Design review of a minibinder for an archaeal beta-propeller protein

The target is a PQQ-binding-like beta-propeller repeat protein from Archaea, and the sequence used here may be just one of its domains.

Target sequence: MCSSIAIHFPNLQLSYSYNGLLFRRDWRTNESIRSSVNIKPNYFIEFAHDNNNLYIATWEEILAIDVKRDNSIWNTKLKRIMFNHPDFQLVSDSKGLRKLILAENNTMMFINPKNGKFLKLI

The binder is a helical miniprotein of 79 residues.

Starting sequence: SRTISRFVRRRKREIVELAESGRISLREAEFDYRFFRAAREDLRDFLGDPNARKAYRLADELIRYLEELVERLKREGRN

Structure prediction before any mutation:
């Protein structure tokens, strides 16, 4: 059966099932509605987040969602298709600037979480 | 979750297994060496993050292993 992943933000919970459906639960009211953001169905999806945004990596793209507004901020097509389940993490550098890192076998990508632009590919 | 330290740990395990079973070529070992040197360099800016710091240390270990592996493969004439 589909497994789900729950991500907790200050006033709501986001949950995702493998069929591409993202749900929003306002935990004060316990009401759940489907997010207006569409995510293509995929065999694997990875998540990272900060306090305001959800970042999603699929086999062919990365996207960012403004959680409060329930809308897409940016969509970036990957420079190559991911064939294996990647590792995906948000990190902060020594200056406090955040970067997304997406890694698979022989590839490591650094992405600007504000605009989705590639900073480096190795 | 699927962190960068998990990535490096998995790659280290895979590379060691290939090397110990004789299934890695000199060309492949040299590529992996260059890749993880670049990755270690790029991870230096993120050492405040525990997972990135662990990834840095694991990459450093793997680089040292690969240095020795590359030298061994050169002596044996493998390609």
């Amino acid at each position: 059966m589909c497994s789900s992943i729950a991500i907790h933000f200050p006033n709501l919970q986001l949950s995702y099932s493998y069929n591409g459906l993202l749900f929003r639960r306002d935990w004060r009211t316990n009401e759940s509605i489907r997010s207006s953001v569409n995510i293509k169905p995929n065999y694997f999806i990875e998540f990272a987040h900060d306090n305001n945004n959800l970042y999603i990596a699929t086999w062919e793209e990365i996207l960012a969602i403004d959680v409060k507004r329930d809308n897409s901020i940016w969509n970036t097509k990957l420079k190559r298709i991911m064939f294996n389940h990647p590792d995906f993490q948000l990190v902060s550098d020594s200056k406090g600037l955040r970067k997304l890192i997406l890694a698979e076998n022989n590839t490591m990508m650094f992405i600007n979480p504000k605009n989705g632009k590639f900073l480096k590919l190795i | 979750s699927r962190t960068i330290s998990r990535f490096v740990r998995r790659r280290k395990r895979e590379i060691v297994e290939l090397a110990e079973s004789g299934r890695i070529s000199l060309r492949e070992a040299e590529f992996d060496y260059r890749f993880f040197r670049a990755a270690r360099e790029d991870l230096r800016d993120f050492l405040g993050d525990p997972n990135a710091r662990k990834a840095y240390r694991l990459a450093d270990e793997l680089i040292r292993y690969l240095e020795e592996l590359v030298e061994r493969l050169k002596r044996e004439g493998r390609n």

The site is mostly beta strand. On the target, it includes the nonpolar Val91, Ile101, Ala103, Met108, Phe110 and Ile122, the acidic Glu46, Asp87 and Asp93, and the polar Gln89, with Asn105 and Asn106 in a loop. All structures here are computer models, and the effects on binding are predicted from them rather than measured. Each step is compared with the parent sequence, meaning the best design up to that point, and replacements always refer to binder positions.

After D32S, in helix 2, the binder is predicted to hold the target more tightly than the starting sequence does. Asp32 only grazes the target's Asn106, whereas serine hydrogen-bonds to it, and the binder's Phe35 gains contact with the target's Met108. A small, neutral hydroxyl seems to suit this loop better than a carboxylate. D32S enters the parent sequence.

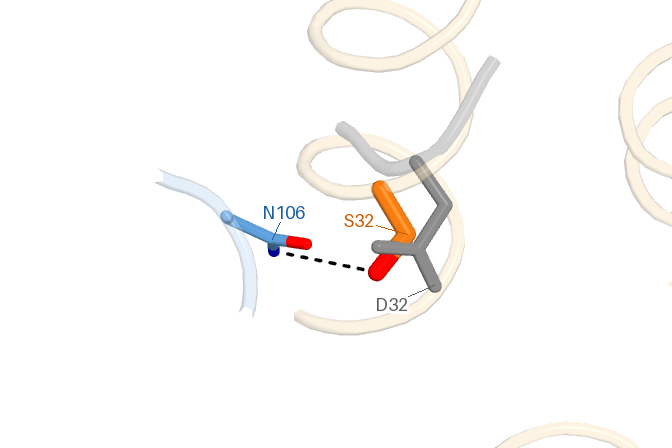
D32S beside the target's Asn106, with the old side chain gray, the new one orange and target residues blue. Here and below, any dashes link polar atoms that lie close in one sampled model; only those that persist from model to model count as bonds in the text.

For T3K, in the N-terminal loop, predicted binding is lower. Thr3 rests against the target's Gln89, while lysine only brushes Gln89 and Asp87, forming no salt bridge. The binder's Arg2 also loses its hydrogen bond to the backbone of the target's His85, so the long side chain may unsettle the loop. Thr3 stays.

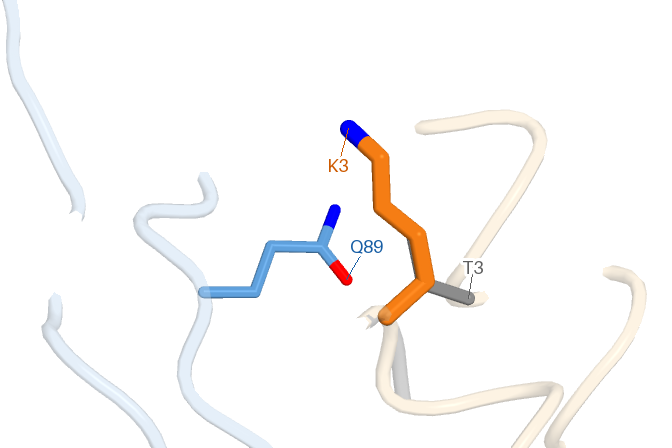
T3K with the target's Gln89.

Following F36W in helix 2 and N51L in helix 3, the binder is expected to bind much more weakly. The variant cannot be placed reliably on the target. In the parent sequence, Phe36 lies at the fringe of the target's Asn105 and Asn106, and Asn51 at the fringe of its Gln89. Such light contacts do not explain the loss, and neither replacement can be singled out. Both are dropped.

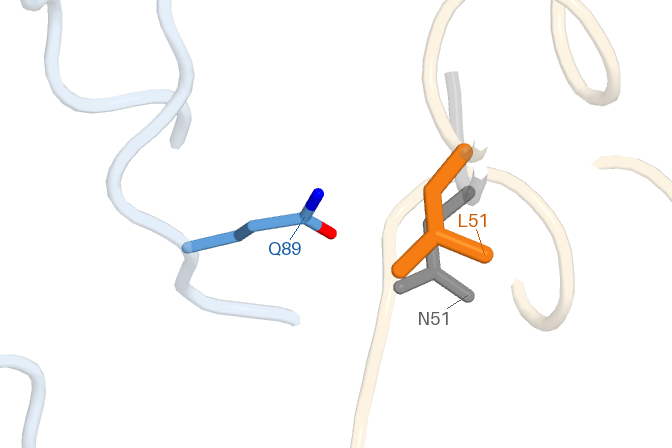
N51L with the target's Gln89.

After I4A and E14I, both in helix 1, the predicted hold is far looser, and the models find no dependable binding arrangement. Ile4 lies against the target's Gln89 and Ile101 and hydrogen-bonds to Gln89 through its backbone, while Glu14 has no lasting contact. Alanine may leave a gap over Ile101, although E14I could also contribute. Neither is kept.

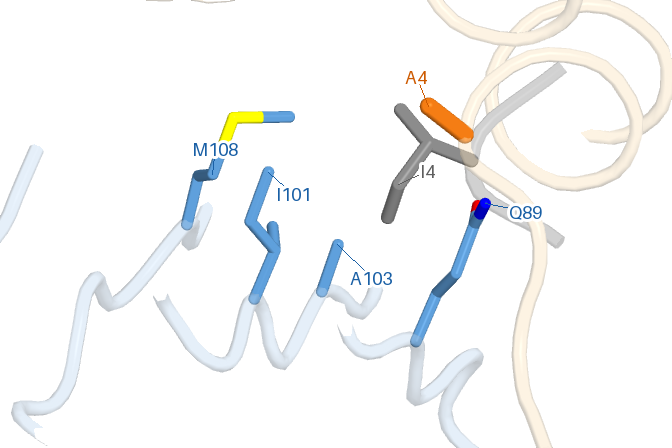
I4A laid onto the earlier design's pose, with the target's Gln89, Ile101, Ala103 and Met108.

For I4M, computed binding is about steady. Methionine keeps the backbone hydrogen bond and the contact with the target's Ile101, and trades packing against Gln89 for Asp87 and Ala103. Meanwhile, the binder's Arg2 loses hydrogen bonds to the target's backbone at His85 and Phe88. Gains and losses may cancel, and the parent sequence retains Ile4.

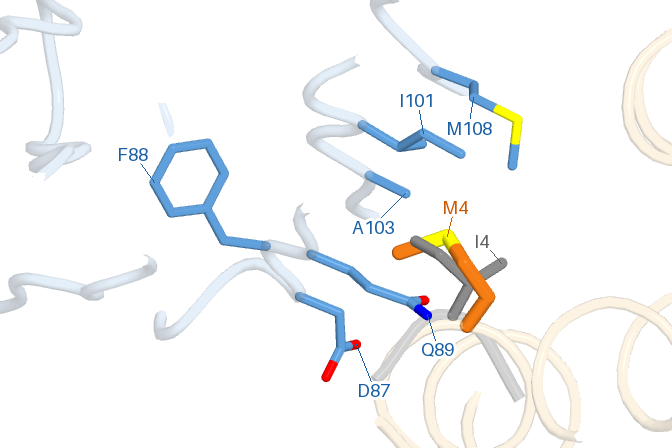
I4M among the target's Asp87, Phe88, Gln89, Ile101, Ala103 and Met108.

Following D42A, in helix 2, the binder is predicted to bind more strongly. Asp42 touches the target's Phe110 and forms a salt bridge with its Lys120. Alanine keeps only the Phe110 contact, and the binder's Asp49 loses a hydrogen bond to the target's Gln89. Removing a charge from beside an aromatic ring plausibly outweighs these losses, since a carboxylate is costly to shield from water. D42A is carried forward.

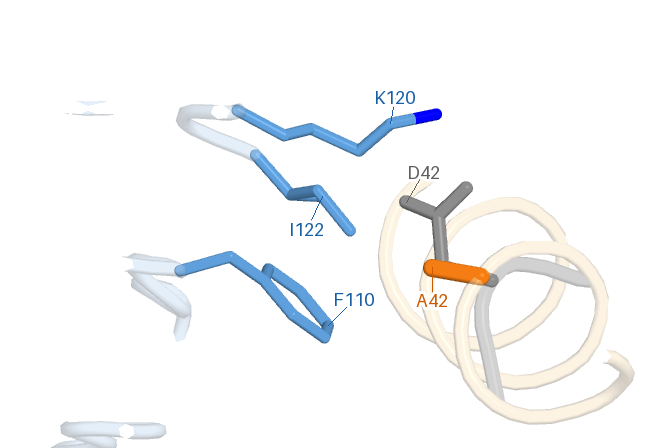
D42A with the target's Phe110, Lys120 and Ile122.

After N79Q, the modelled hold is about as tight as that of the parent sequence. Neither amide makes lasting contact with the target from this C-terminal position, so little effect is unsurprising. Asn79 remains.

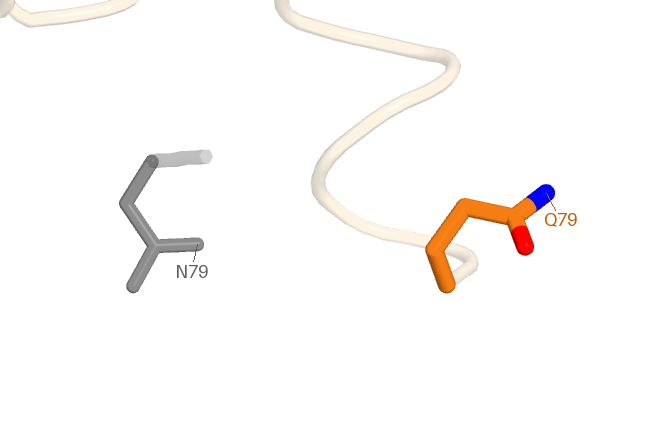
N79Q, with the old binder laid onto the new pose and no target residue near enough to draw.

For R11A, in helix 1, predicted binding is lower. Arg11 lies along the target's Asn105 and hydrogen-bonds to its backbone and to Asn106. Alanine loses all of this, and the binder's Arg2 no longer lies against the target's Asp87. The loop appears to reward a long hydrogen-bond donor, and Arg11 is retained.

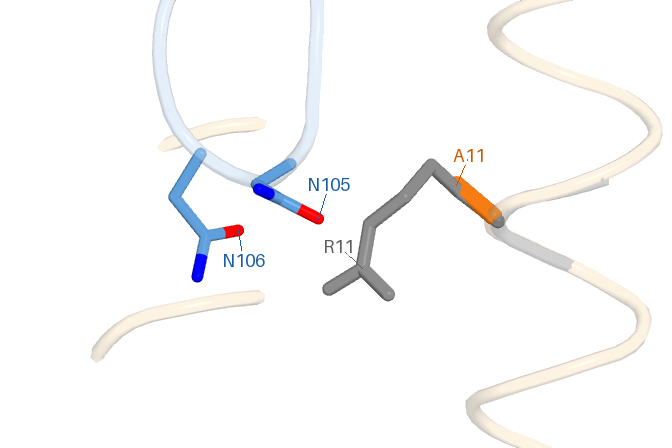
R11A facing the target's Asn105 and Asn106.

Following F35L, in helix 2, the binder is expected to bind far more weakly. Phe35 spans the target's Asn106, Thr107, Met108 and Ile122, but leucine reaches only Asn106 and Ile122. The binder's Arg11 also loses its hydrogen bonds to the asparagine loop, and new ones from Arg2, Arg10 and Asp49 do not compensate. The breadth of the ring seems to matter beyond nonpolar character alone. Phe35 stays.

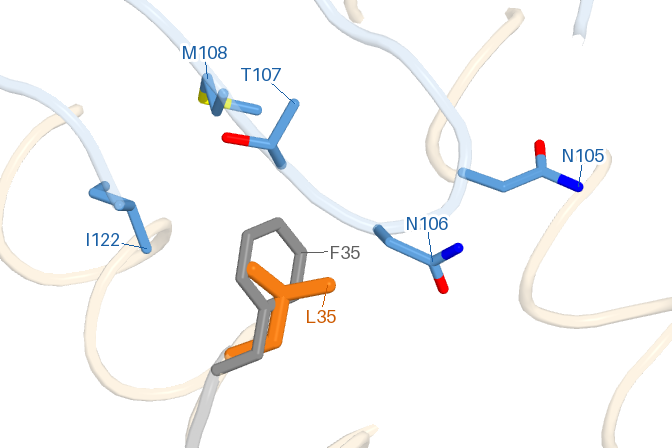
F35L with the target's Asn105, Asn106, Thr107, Met108 and Ile122.

After F7Q in helix 1 together with F35L, the predicted hold is far looser, with no reliable placement. Phe7 covers the target's Asp87, Ala103, Glu104, Asn105 and Met108, a surface that glutamine would probably fill poorly. However, F35L alone already causes a large predicted loss, so the cost of F7Q is unresolved. The pair is discarded.

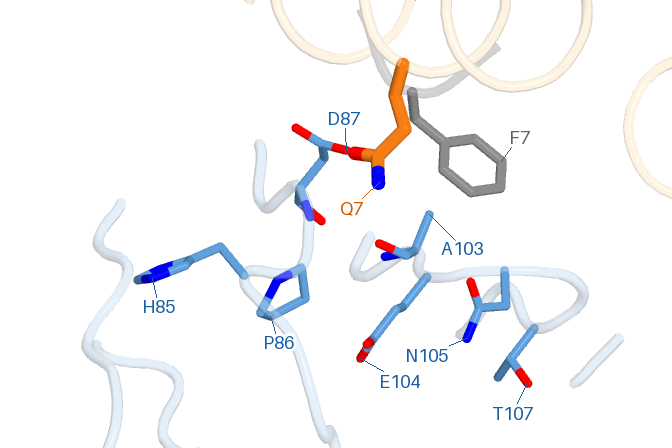
F7Q laid onto the earlier design's pose, with the target's His85, Pro86, Asp87, Ala103, Glu104, Asn105 and Thr107.

For A39S, in helix 2, computed binding is roughly steady. Both small side chains sit against the target's Met108, and the hydroxyl adds no new interaction with the target. The parent sequence keeps Ala39.

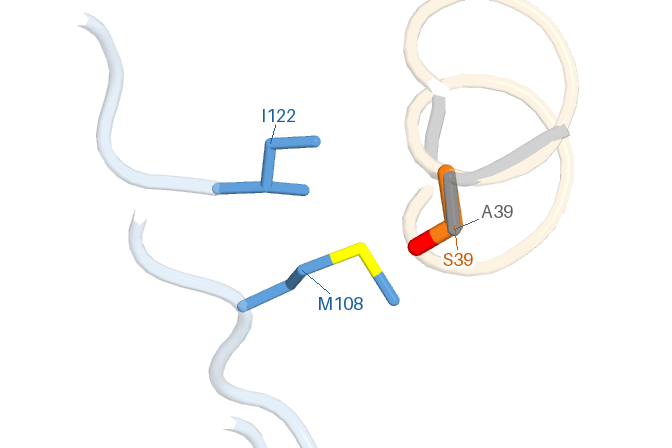
A39S beside the target's Met108 and Ile122.

Following T3G and I4M together, the binder is predicted to bind more strongly. Gly3 only skims the target's Asp87, Phe88 and Gln89, while Met4 keeps the contacts of Ile4 and adds Asp87 and Ala103. The binder's Arg2 loses packing and its backbone bond to the target's Phe88. In exchange, the binder's Arg6 forms a salt bridge with the target's Glu46, and its Arg10 hydrogen-bonds to the backbone of the target's His85.

Glycine may let the N-terminus resettle around methionine. Still, I4M alone made little difference in an earlier parent sequence and T3G is untested alone, so the credit belongs to the pair. Both are carried forward.

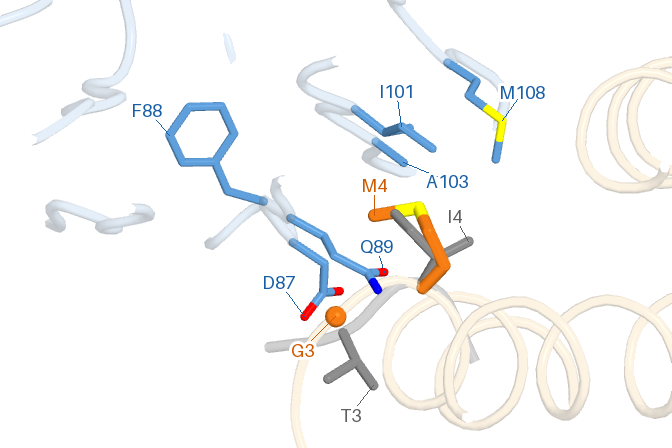
T3G and I4M with the target's Asp87, Phe88, Gln89, Ile101, Ala103 and Met108.

After D49Q, in the loop following helix 2, the modelled hold is looser. In the current parent sequence, Asp49 again hydrogen-bonds to the target's Gln89 and also rests on its Val91. Glutamine makes only glancing contact with Val91 and Ser92, and the salt bridge from the binder's Arg6 to the target's Glu46 disappears. The shorter carboxylate probably fits better, and Asp49 stays.

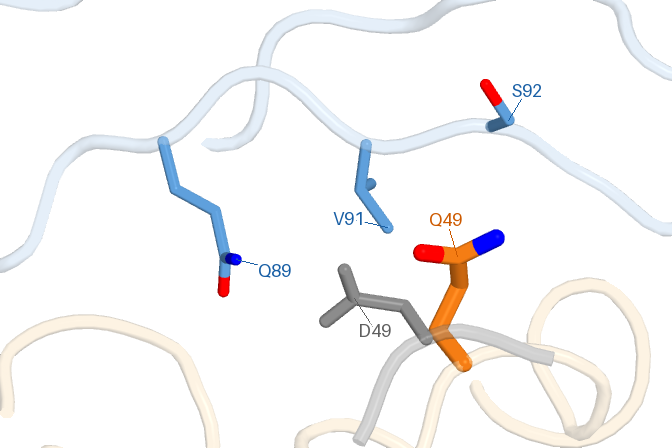
D49Q near the target's Gln89, Val91 and Ser92.

For F7I with L43V in helix 2, predicted binding is far lower, and no trustworthy complex emerges. Leu43 only grazes the target's Ile101, whereas Phe7 covers the broad patch around its Ala103. Losing the ring is the likelier cause, but both new residues are beta-branched and could weaken their helices. Neither is adopted.

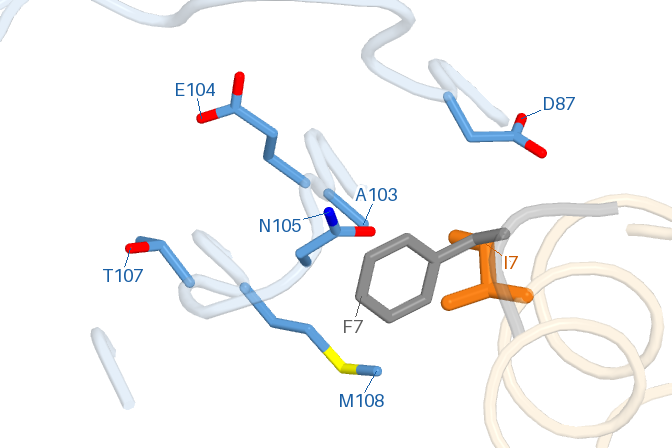
F7I with the target's Asp87, Ala103, Glu104, Asn105, Thr107 and Met108.

Following R2F and G3D, the binder is expected to bind much more weakly. Phenylalanine lies against the target's Glu46 and Asp87 but cannot replace the Arg2 salt bridge to Glu46, and Asp3, like glycine, makes only faint contact. The binder's Arg6 loses its own bridge to Glu46, and its Met4 withdraws from the target's Asp87 and Ala103. Removing positive charge and adding negative charge likely suits this acidic patch poorly, though the two effects cannot be separated. Both are dropped.

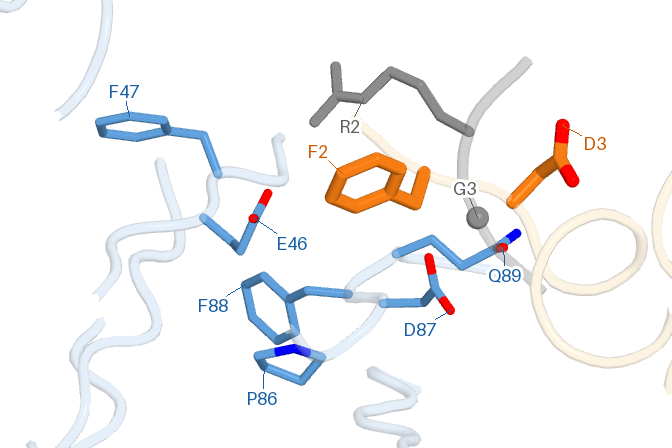
R2F and G3D with the target's Glu46, Phe47, Pro86, Asp87, Phe88 and Gln89.

After F35N, the predicted hold is far looser, and the binder has no dependable position on the target. A small polar amide presumably cannot cover the target's Met108 and Ile122 as the ring does, which agrees with the leucine result. The parent sequence is unchanged.

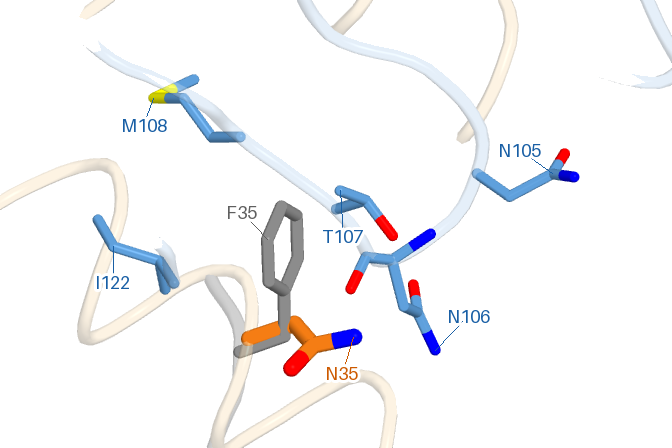
F35N laid onto the earlier design's pose, with the target's Asn105, Asn106, Thr107, Met108 and Ile122.

The best design overall carries T3G, I4M, D32S and D42A. It is predicted to bind far better than the starting sequence, with a confidently modelled interface.

Final sequence: SRGMSRFVRRRKREIVELAESGRISLREAEFSYRFFRAAREALRDFLGDPNARKAYRLADELIRYLEELVERLKREGRN

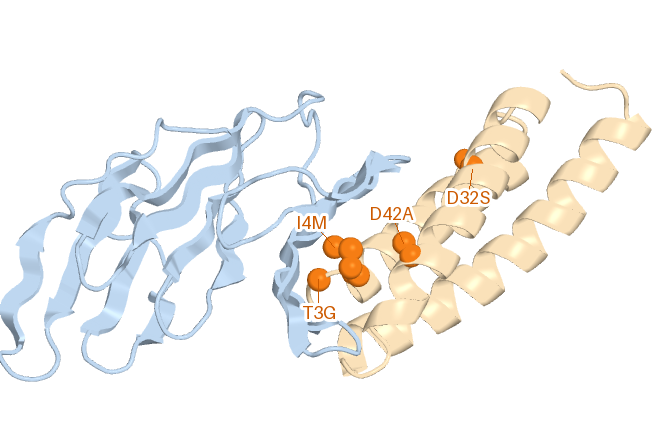
The whole final complex, with the target pale blue, the binder pale orange and side chains that differ from the start as orange spheres.

For this target, the predictions favor broad aromatic coverage of the strands. The clearest case is the binder's Phe35 over the target's Met108 and Ile122. Phe7 near the target's Ala103 also looks important, though it is only replaced in paired steps, and Phe46 covers the target's Val91 and Phe110 but is untested. Binder position 4 accepts a sizeable nonpolar side chain against the target's Ile101, with the Gly3 and Met4 pair preferred. Small, uncharged residues suit position 39 against the target's Met108, and alanine suits position 42 against its Phe110.

Around this core, the predictions favor the binder's Arg2, Arg6 and Arg10 facing the target's Glu46 and Asp87, its Arg11 and Ser32 hydrogen-bonding to the asparagine loop, and its Asp49 beside the target's Gln89. They argue against smaller side chains at binder positions 11 and 35, aspartate at 32 or 42, lysine at 3, glutamine at 49, and making the N-terminus more negative beside the target's acidic patch.